Designing an antibody Fv against NapD

The target is the periplasmic nitrate reductase chaperone NapD from Zhouia amylolytica, or possibly one domain of it.

Target sequence: MPIISYLAHPYKGKKDNLVQEILRVKGCEVIPAQNEELLIVVTETSSKQEEEILKAKLDAIPSMKLLTMVSGFETPID

Starting Fv, with each chain numbered sequentially: VH: EVQLLESGPGLVKPSQTLSLTCTVSGGSVSSNTVLWSWIRQHPGKGLEWIGYIFNNILTDYNPSLKSRVAMSVDTSKNQFSLTLSSVTAADTAVYYCARIVISERFSAIWGQGTLVTVSS VL: DIQMTQSPSSLSASVGDRVTIACRASQSVYNYLNWYQQKPGKAPKLLIYAASNLGSGVPSRFSGSGSGTDFTLTISSVRPEDFATYFCQQIGSYGNTFGQGTKVDIK

Structure prediction before any mutation:
């Protein structure tokens, strides 16, 4: 079962809107950052195909400026 | 089962830097779904979130403490750490580390806590 | 910053009583509200997450309800091991804050 983490970047002034929109999406957990204009988003789906559909749904949210996948267990480069 | 243990000095003098380390056992500090967190409890009351580190790429701090706080992860030792600079008596508290899992089945595991007293 | 206000600050109950504890947020936290139990000298233990979901291994006599600003923790029939202090916590876009706690004592 794919579990994918993202950093979601809202458009300026749209952070709360983005939180609300993500909360309506099943299979997502969201934690807004206090110090940054971004959200931690964790998705859990039953297949790669479902994950791709879920990611496309997130990408289509109007208040979403950028959705960046996070590499879970990798060490920092350098 | 995952267990967390705080370590550091019990007594710190005003204006010094408090340093605490949380050792993780029964699991890896490397995770893409965990907020490695610090929380403190002031005497006789109240819990206060200090901050978390997520995936060694994002730190998020309580705004009231942000200017004095730093957190880091040491994957080789399976530890994560907190520093708090320029301490005063108001920083006296029991300090907890915690593993907060972000998933459909949210979970939270706290360490036993360590008392830090700031006194001359 | 969001203020979390619990009521009552303390209460006394007999074994078998139904206990309710309220938590009010100064602004909406949606359903981003957790409940914790803390016994003296111990770390808090997660009871309820996302307003109404039971934490792992938590007895079904515990339940949570509410959304937005008003939340309730209920113990349907209090047991001796339930005498403790209970905290609500919000983890929304306005940070992480805890209520001041509610102490549940044996009558």
């Amino acid at each position: 079962m794919p579990i994918i983490s993202y950093l979601a970047h809202p458009y300026k002034g749209k952070k709360d809107n983005l939180v609300q929109e993500i909360l309506r999406v099943k299979g997502c957990e969201v934690i807004p950052a206090q110090n940054e204009e971004l959200l931690i988003v964790v998705t859990e789906t039953s297949s790669k195909q479902e994950e791709e559909i879920l990611k496309a749904k997130l990408d289509a949210i109007p208040s979403m400026k950028l959705l960046t996948m996070v590499s879970g267990f990798e060490t920092p480069i350098d | 089962e995952v267990q967390l243990l705080e370590s550091g000095p019990g007594l710190v003098k005003p204006s010094q830097t408090l340093s605490l380390t949380c050792t993780v056992s029964g699991g890896s500090v490397s995770s893409n779904t965990v907020l490695w967190s610090w929380i403190r409890q002031h005497p006789g009351k109240g819990l206060e979130w200090i901050g978390y580190i997520f995936n060694n790429i994002l730190t998020d701090y309580n705004p009231s403490l942000k200017s004095r706080v730093a957190m880091s992860v040491d994957t080789s030792k399976n530890q994560f750490s907190l520093t708090l600079s320029s301490v005063t008596a108001a920083d006296t508290a029991v300090y907890y580390c915690a593993r907060i899992v972000i998933s459909e089945r949210f979970s939270a595991i706290w360490g036993q806590g360590t008392l830090v007293t700031v006194s001359s | 910053d969001i203020q979390m206000t619990q009521s009552p600050s303390s209460l006394s109950a007999s074994v078998g009583d139904r206990v309710t504890i309220a938590c009010r947020a100064s602004q909406s936290v949606y359903n981003y509200l957790n409940w914790y139990q803390q016994k003296p000298g111990k770390a808090p233990k997660l009871l309820i997450y996302a307003a109404s979901n039971l934490g792992s291994g938590v007895p079904s006599r515990f339940s949570g309800s509410g959304s937005g600003t008003d939340f309730t923790l209920t113990i349907s029939s209090v047991r001796p091991e339930d005498f403790a202090t209970y905290f609500c916590q919000q983890i929304g876009s306005y940070g992480n804050t805890f209520g001041q706690g509610t102490k549940v004592d044996i009558k």

All structures and binding outcomes here are computed predictions, and none has been measured in an experiment.

The first variant is heavy D60H. In CDR-H2, D60 lies against target A33 and Q34 and hydrogen bonds to the backbone of Q34 and N35. My guess from the prediction is that D60H greatly weakens binding. The variant cannot be placed reliably on the target. A short carboxylate is well suited to accepting hydrogen bonds from a loop backbone, and the bulkier histidine ring probably cannot reproduce that geometry. We keep the starting design.

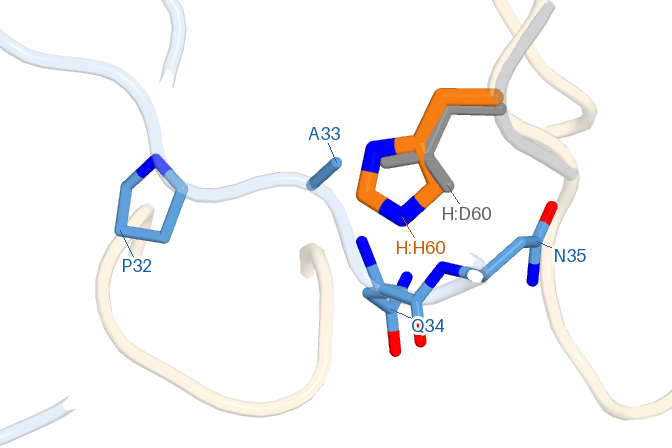
Heavy D60H overlaid on the earlier pose near target A33, Q34 and N35, with the old side chain gray, the new one orange and the target blue. Here and below, any dashes link polar atoms that lie close in one sampled model; the text follows the consensus of the predictions, so the two can differ.

Next comes heavy I57V/E104L. I57, in CDR-H2, touches target V70, while E104, in CDR-H3, sits close to the like charge of target E44. The predicted interaction with the target benefits, and this becomes the best design so far. V57 still touches V70, and L104 rests against target G27, E29 and E44. Light Y32 gains contact with target V19, while light Y30 loses target L23. Removing a negative charge from an acidic neighborhood is the likeliest explanation, though the two mutations are not tested separately.

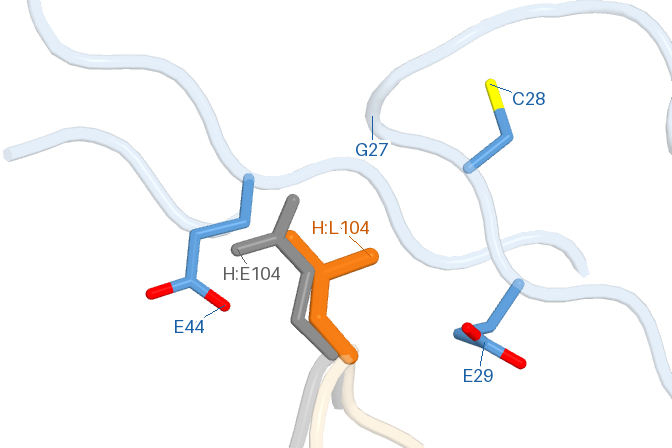
Heavy E104L beside target G27, E29 and E44.

Light S93L changes a CDR-L3 serine that touches target P32. Against the best design so far, it likely wins on predicted binding, and we carry it forward. L93 only grazes target L23, V30, P32 and Q34. Heavy L58 picks up target A33 and light Y30 regains L23, while the contacts of light Y30, Y32 and Y94 with target Q20, V19 and D16, respectively, disappear. Leucine may suit this largely nonpolar patch better, but such mixed changes do not settle the reason.

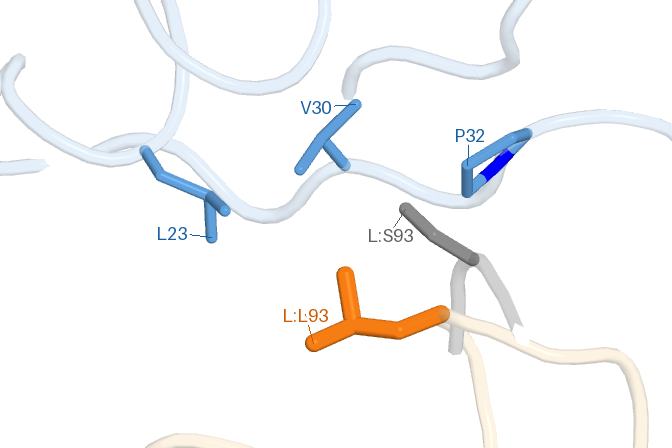
Light S93L near target L23, V30 and P32, with the old binder overlaid on the new pose.

Now consider heavy F54A with light Y32F. F54, in CDR-H2, covers target S5, L7, I40 and V70. Y32, in CDR-L1, leans on target L23 and hydrogen bonds to E29 and the backbone of V30. I expect this pair to weaken binding severely. No dependable complex emerges, and we keep neither mutation. Alanine gives up the ring that covers a hydrophobic patch, and phenylalanine lacks tyrosine's hydrogen-bonding hydroxyl. Either loss, or both, could be responsible.

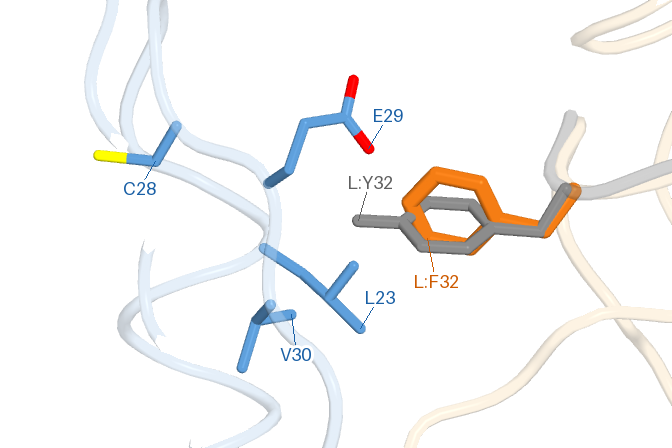
Light Y32F overlaid on the earlier pose near target L23, E29 and V30.

Another variant combines heavy F54I with light Y94R. F54 has the same neighbors, target S5, L7, I40 and V70, while Y94, in CDR-L3, only brushes target Q34. The modelled interaction suffers badly, so the pair is dropped. Again the pose is uncertain. Isoleucine is hydrophobic, but its branched shape may be a poor substitute for a flat ring. Two poor variants now share a change at heavy 54, which casts suspicion there without clearing the new arginine.

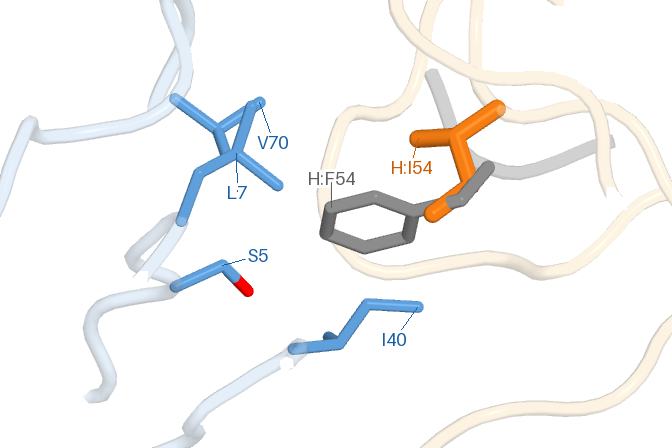
Heavy F54I beside target S5, L7, I40 and V70.

Take heavy L35N with light Y32D. L35, in CDR-H1, lightly touches target I31 and I40, and Y32 contacts target L23, E29 and V30. Against the best design so far, this pair likely loses by a wide margin on predicted binding, and it is discarded. It yields no trustworthy pose. Asparagine brings a polar group toward two isoleucines, while aspartate removes a ring and would put negative charge near E29. Both are plausible costs, and we cannot separate them.

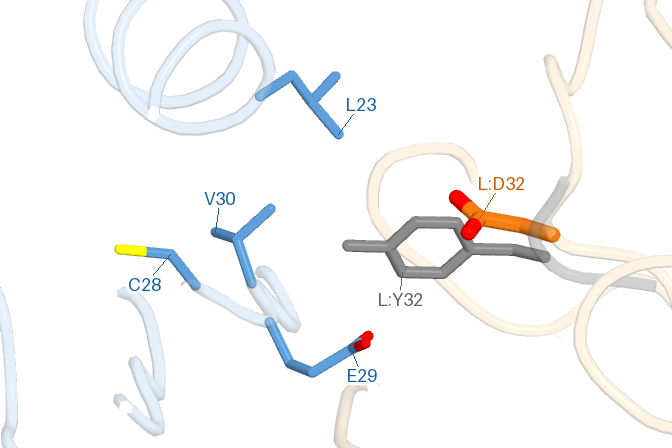
Light Y32D overlaid on the earlier pose near target L23, E29 and V30.

Heavy L104I alters the leucine that now touches target E44 and hydrogen bonds to it through its own backbone. My guess is that predicted binding is essentially unchanged. I104 keeps both interactions, although heavy N32 loses contact with target S71. A backbone hydrogen bond needs no particular side chain, and either uncharged isomer presumably avoids the repulsion that glutamate brings. Leucine stays.

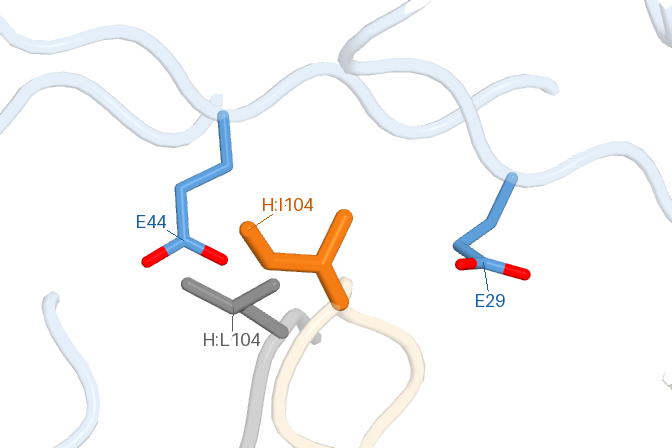
Heavy L104I beside target E29 and E44.

Heavy Y52F/D60E makes two conservative changes in CDR-H2. Y52 rests on target I40, and D60 holds the backbone of target Q34 and N35 while touching A33. The computed interaction suffers greatly, and neither mutation is kept. The Fv has no reliable placement. Glutamate preserves the charge but adds a methylene, which may push the carboxylate out of register with the loop. This variant alone cannot rule out a role for the lost tyrosine hydroxyl.

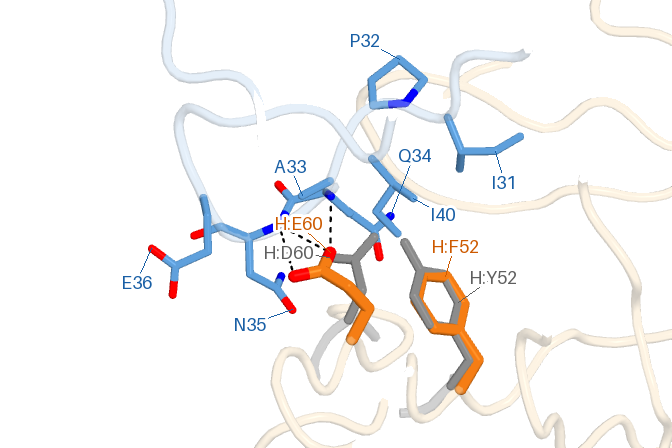
Heavy Y52F/D60E near target A33, Q34, N35 and I40.

In heavy N55S/S103R, the CDR-H2 asparagine being replaced touches target V70, and the CDR-H3 serine just reaches target E44. Against the best design so far, the pair likely wins on predicted binding, and both mutations go forward. S55 hydrogen bonds to the backbone of target S71. R103 forms a salt bridge with E44 and lies against target I3 and D78. Heavy R105 also gains a salt bridge, with target E29, and heavy L35 settles onto target I31. In exchange, heavy L104 stops packing against E44 and light Y32 loses its bond to the target V30 backbone. Positive charge plausibly suits this acidic surface, but S55 may share the credit.

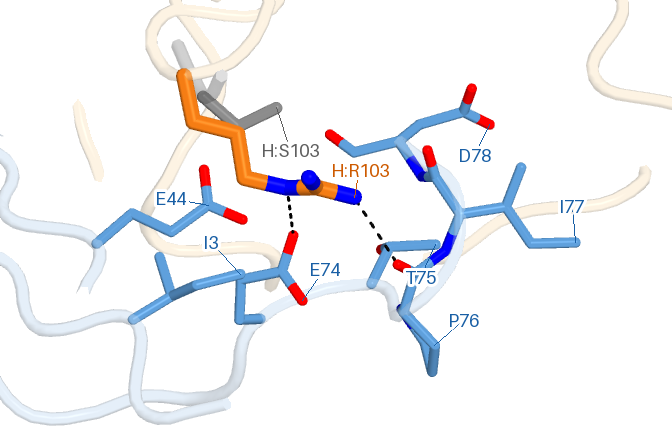
Heavy S103R among target I3, E44, I77 and D78.

Light V29I changes a CDR-L1 residue with no persistent target contact. I expect it to leave binding about the same. I29 makes no lasting contact either, probably because this position has little direct part in the interface. Heavy R105 stops packing against target E29, and light Y32 loses its hydrogen bond to that residue, with no evident cost. We keep valine.

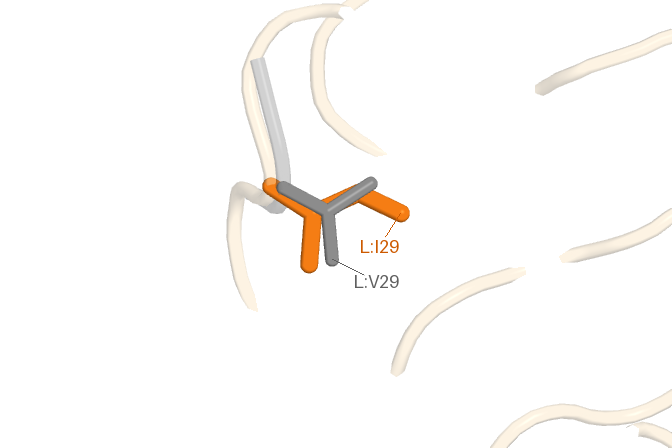
Light V29I, with no target residue close enough to show.

Heavy V101N replaces a CDR-H3 valine that skims target D78. The predicted interaction is largely unaffected. N101 has no stable contact with the target, and the valine's glancing one was presumably worth little. The mutation is not carried forward.

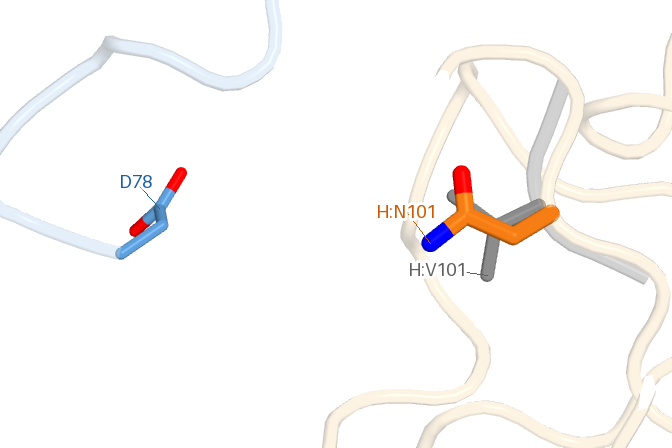
Heavy V101N near target D78.

Now take heavy Y52F alone, at the tyrosine resting on target I40. Against the best design so far, it likely ties on predicted binding, and tyrosine stays. F52 still rests on I40, so the hydroxyl seems dispensable. This points to D60E as the trouble in the earlier pair, with the caution that the surrounding design has since changed.

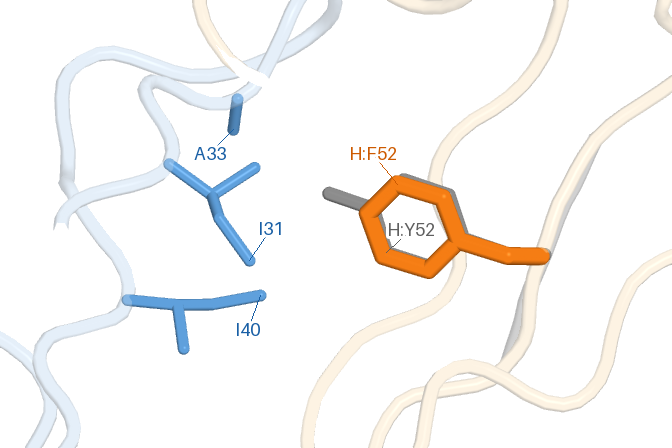
Heavy Y52F beside target I31, A33 and I40.

Heavy S107A changes a CDR-H3 serine with no regular partner on the target. My guess is that modelled binding stays roughly where it is. Alanine finds no partner either, and exchanging small side chains away from the target probably disturbs little. We retain serine.

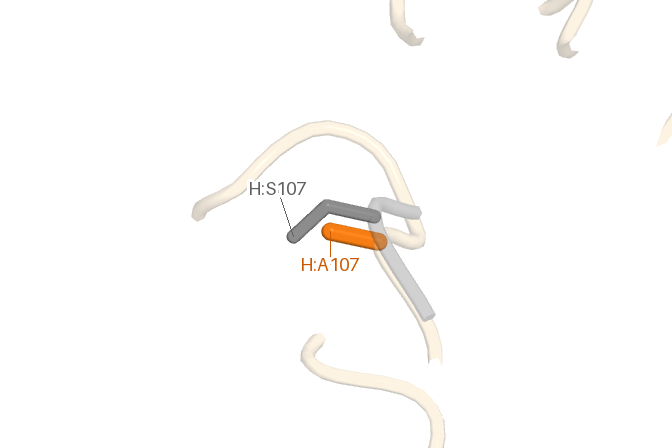
Heavy S107A, with no target residue close enough to show.

Light N96Q lengthens a CDR-L3 side chain that has no consistent target contact. The predicted interaction benefits, and the variant becomes the best design so far. Q96 has no consistent contact either, so the contacts do not explain the gain. An indirect effect on loop shape is possible, but that is speculation.

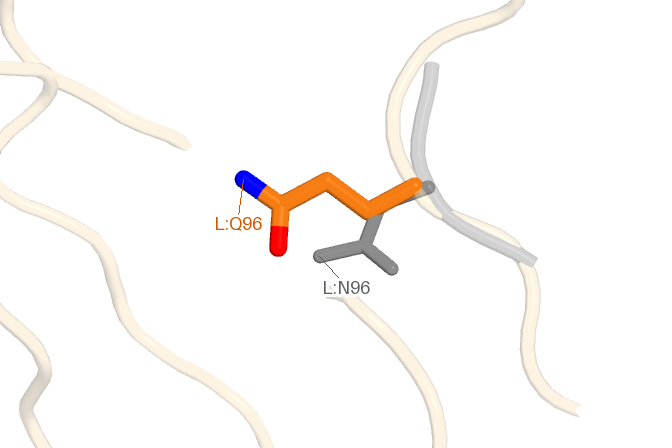
Light N96Q, with no target residue close enough to show.

Light G92L adds a side chain to a CDR-L3 glycine that lightly touches target I31 and P32. Against the best design so far, it likely loses heavily on predicted binding, and glycine stays. L92 presses on target P32 and Q34, and the Fv shifts. Heavy N56, V73 and T75 now meet target F73, but heavy W49, Y52 and F54 lose target Q34, I40 and L7, respectively. There is probably too little room for leucine, so its new contacts come at the expense of established ones.

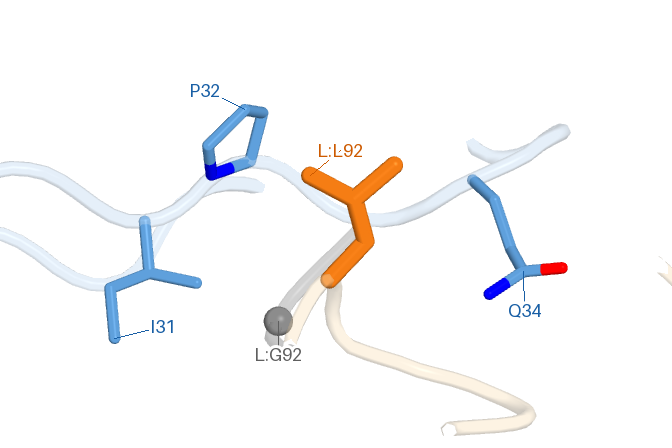
Light G92L near target I31, P32 and Q34, with the old binder overlaid on the new pose.

The best design overall carries heavy N55S/I57V/S103R/E104L and light S93L/N96Q. It is predicted to bind far better than the start, and its interface is modelled with confidence.

Its sequence is: VH: EVQLLESGPGLVKPSQTLSLTCTVSGGSVSSNTVLWSWIRQHPGKGLEWIGYIFSNVLTDYNPSLKSRVAMSVDTSKNQFSLTLSSVTAADTAVYYCARIVIRLRFSAIWGQGTLVTVSS VL: DIQMTQSPSSLSASVGDRVTIACRASQSVYNYLNWYQQKPGKAPKLLIYAASNLGSGVPSRFSGSGSGTDFTLTISSVRPEDFATYFCQQIGLYGQTFGQGTKVDIK

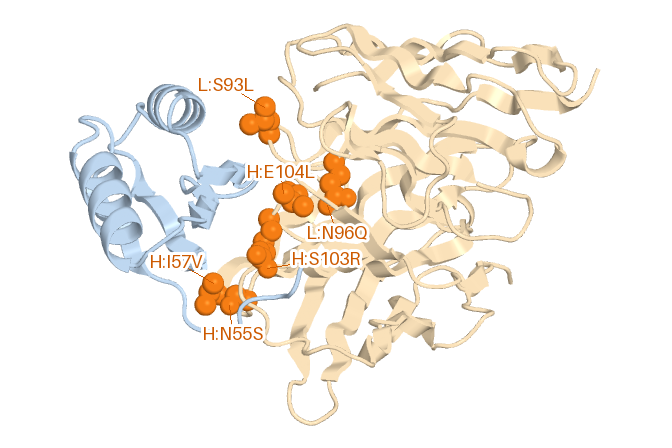
The final complex, with the target pale blue, the binder pale orange and the side chains that differ from the start as orange spheres.

The predictions favor a binder that covers the target's hydrophobic surface at L7, I31, L38, I40 and V70. Heavy F54, V57, L58, L35 and I102 contribute to that cover, along with a ring at heavy 52, where tyrosine and phenylalanine both serve. On the light chain, Y30, Y32 and L93 gather around target L23. Heavy F54 and light Y32 look worth preserving, although each is only ever mutated alongside another residue.

At the target's Q34 and N35 backbone, the predictions favor the short aspartate at heavy 60. Near target E29 and E44, they favor arginines at heavy 103 and 105, with uncharged leucine or isoleucine between them. Glutamine is preferred to asparagine at light 96, for reasons that remain unclear. They argue against negative charge facing the target's glutamates, a longer or bulkier residue at heavy 60, and bulk at light 92, where glycine appears to leave the room the whole pose needs.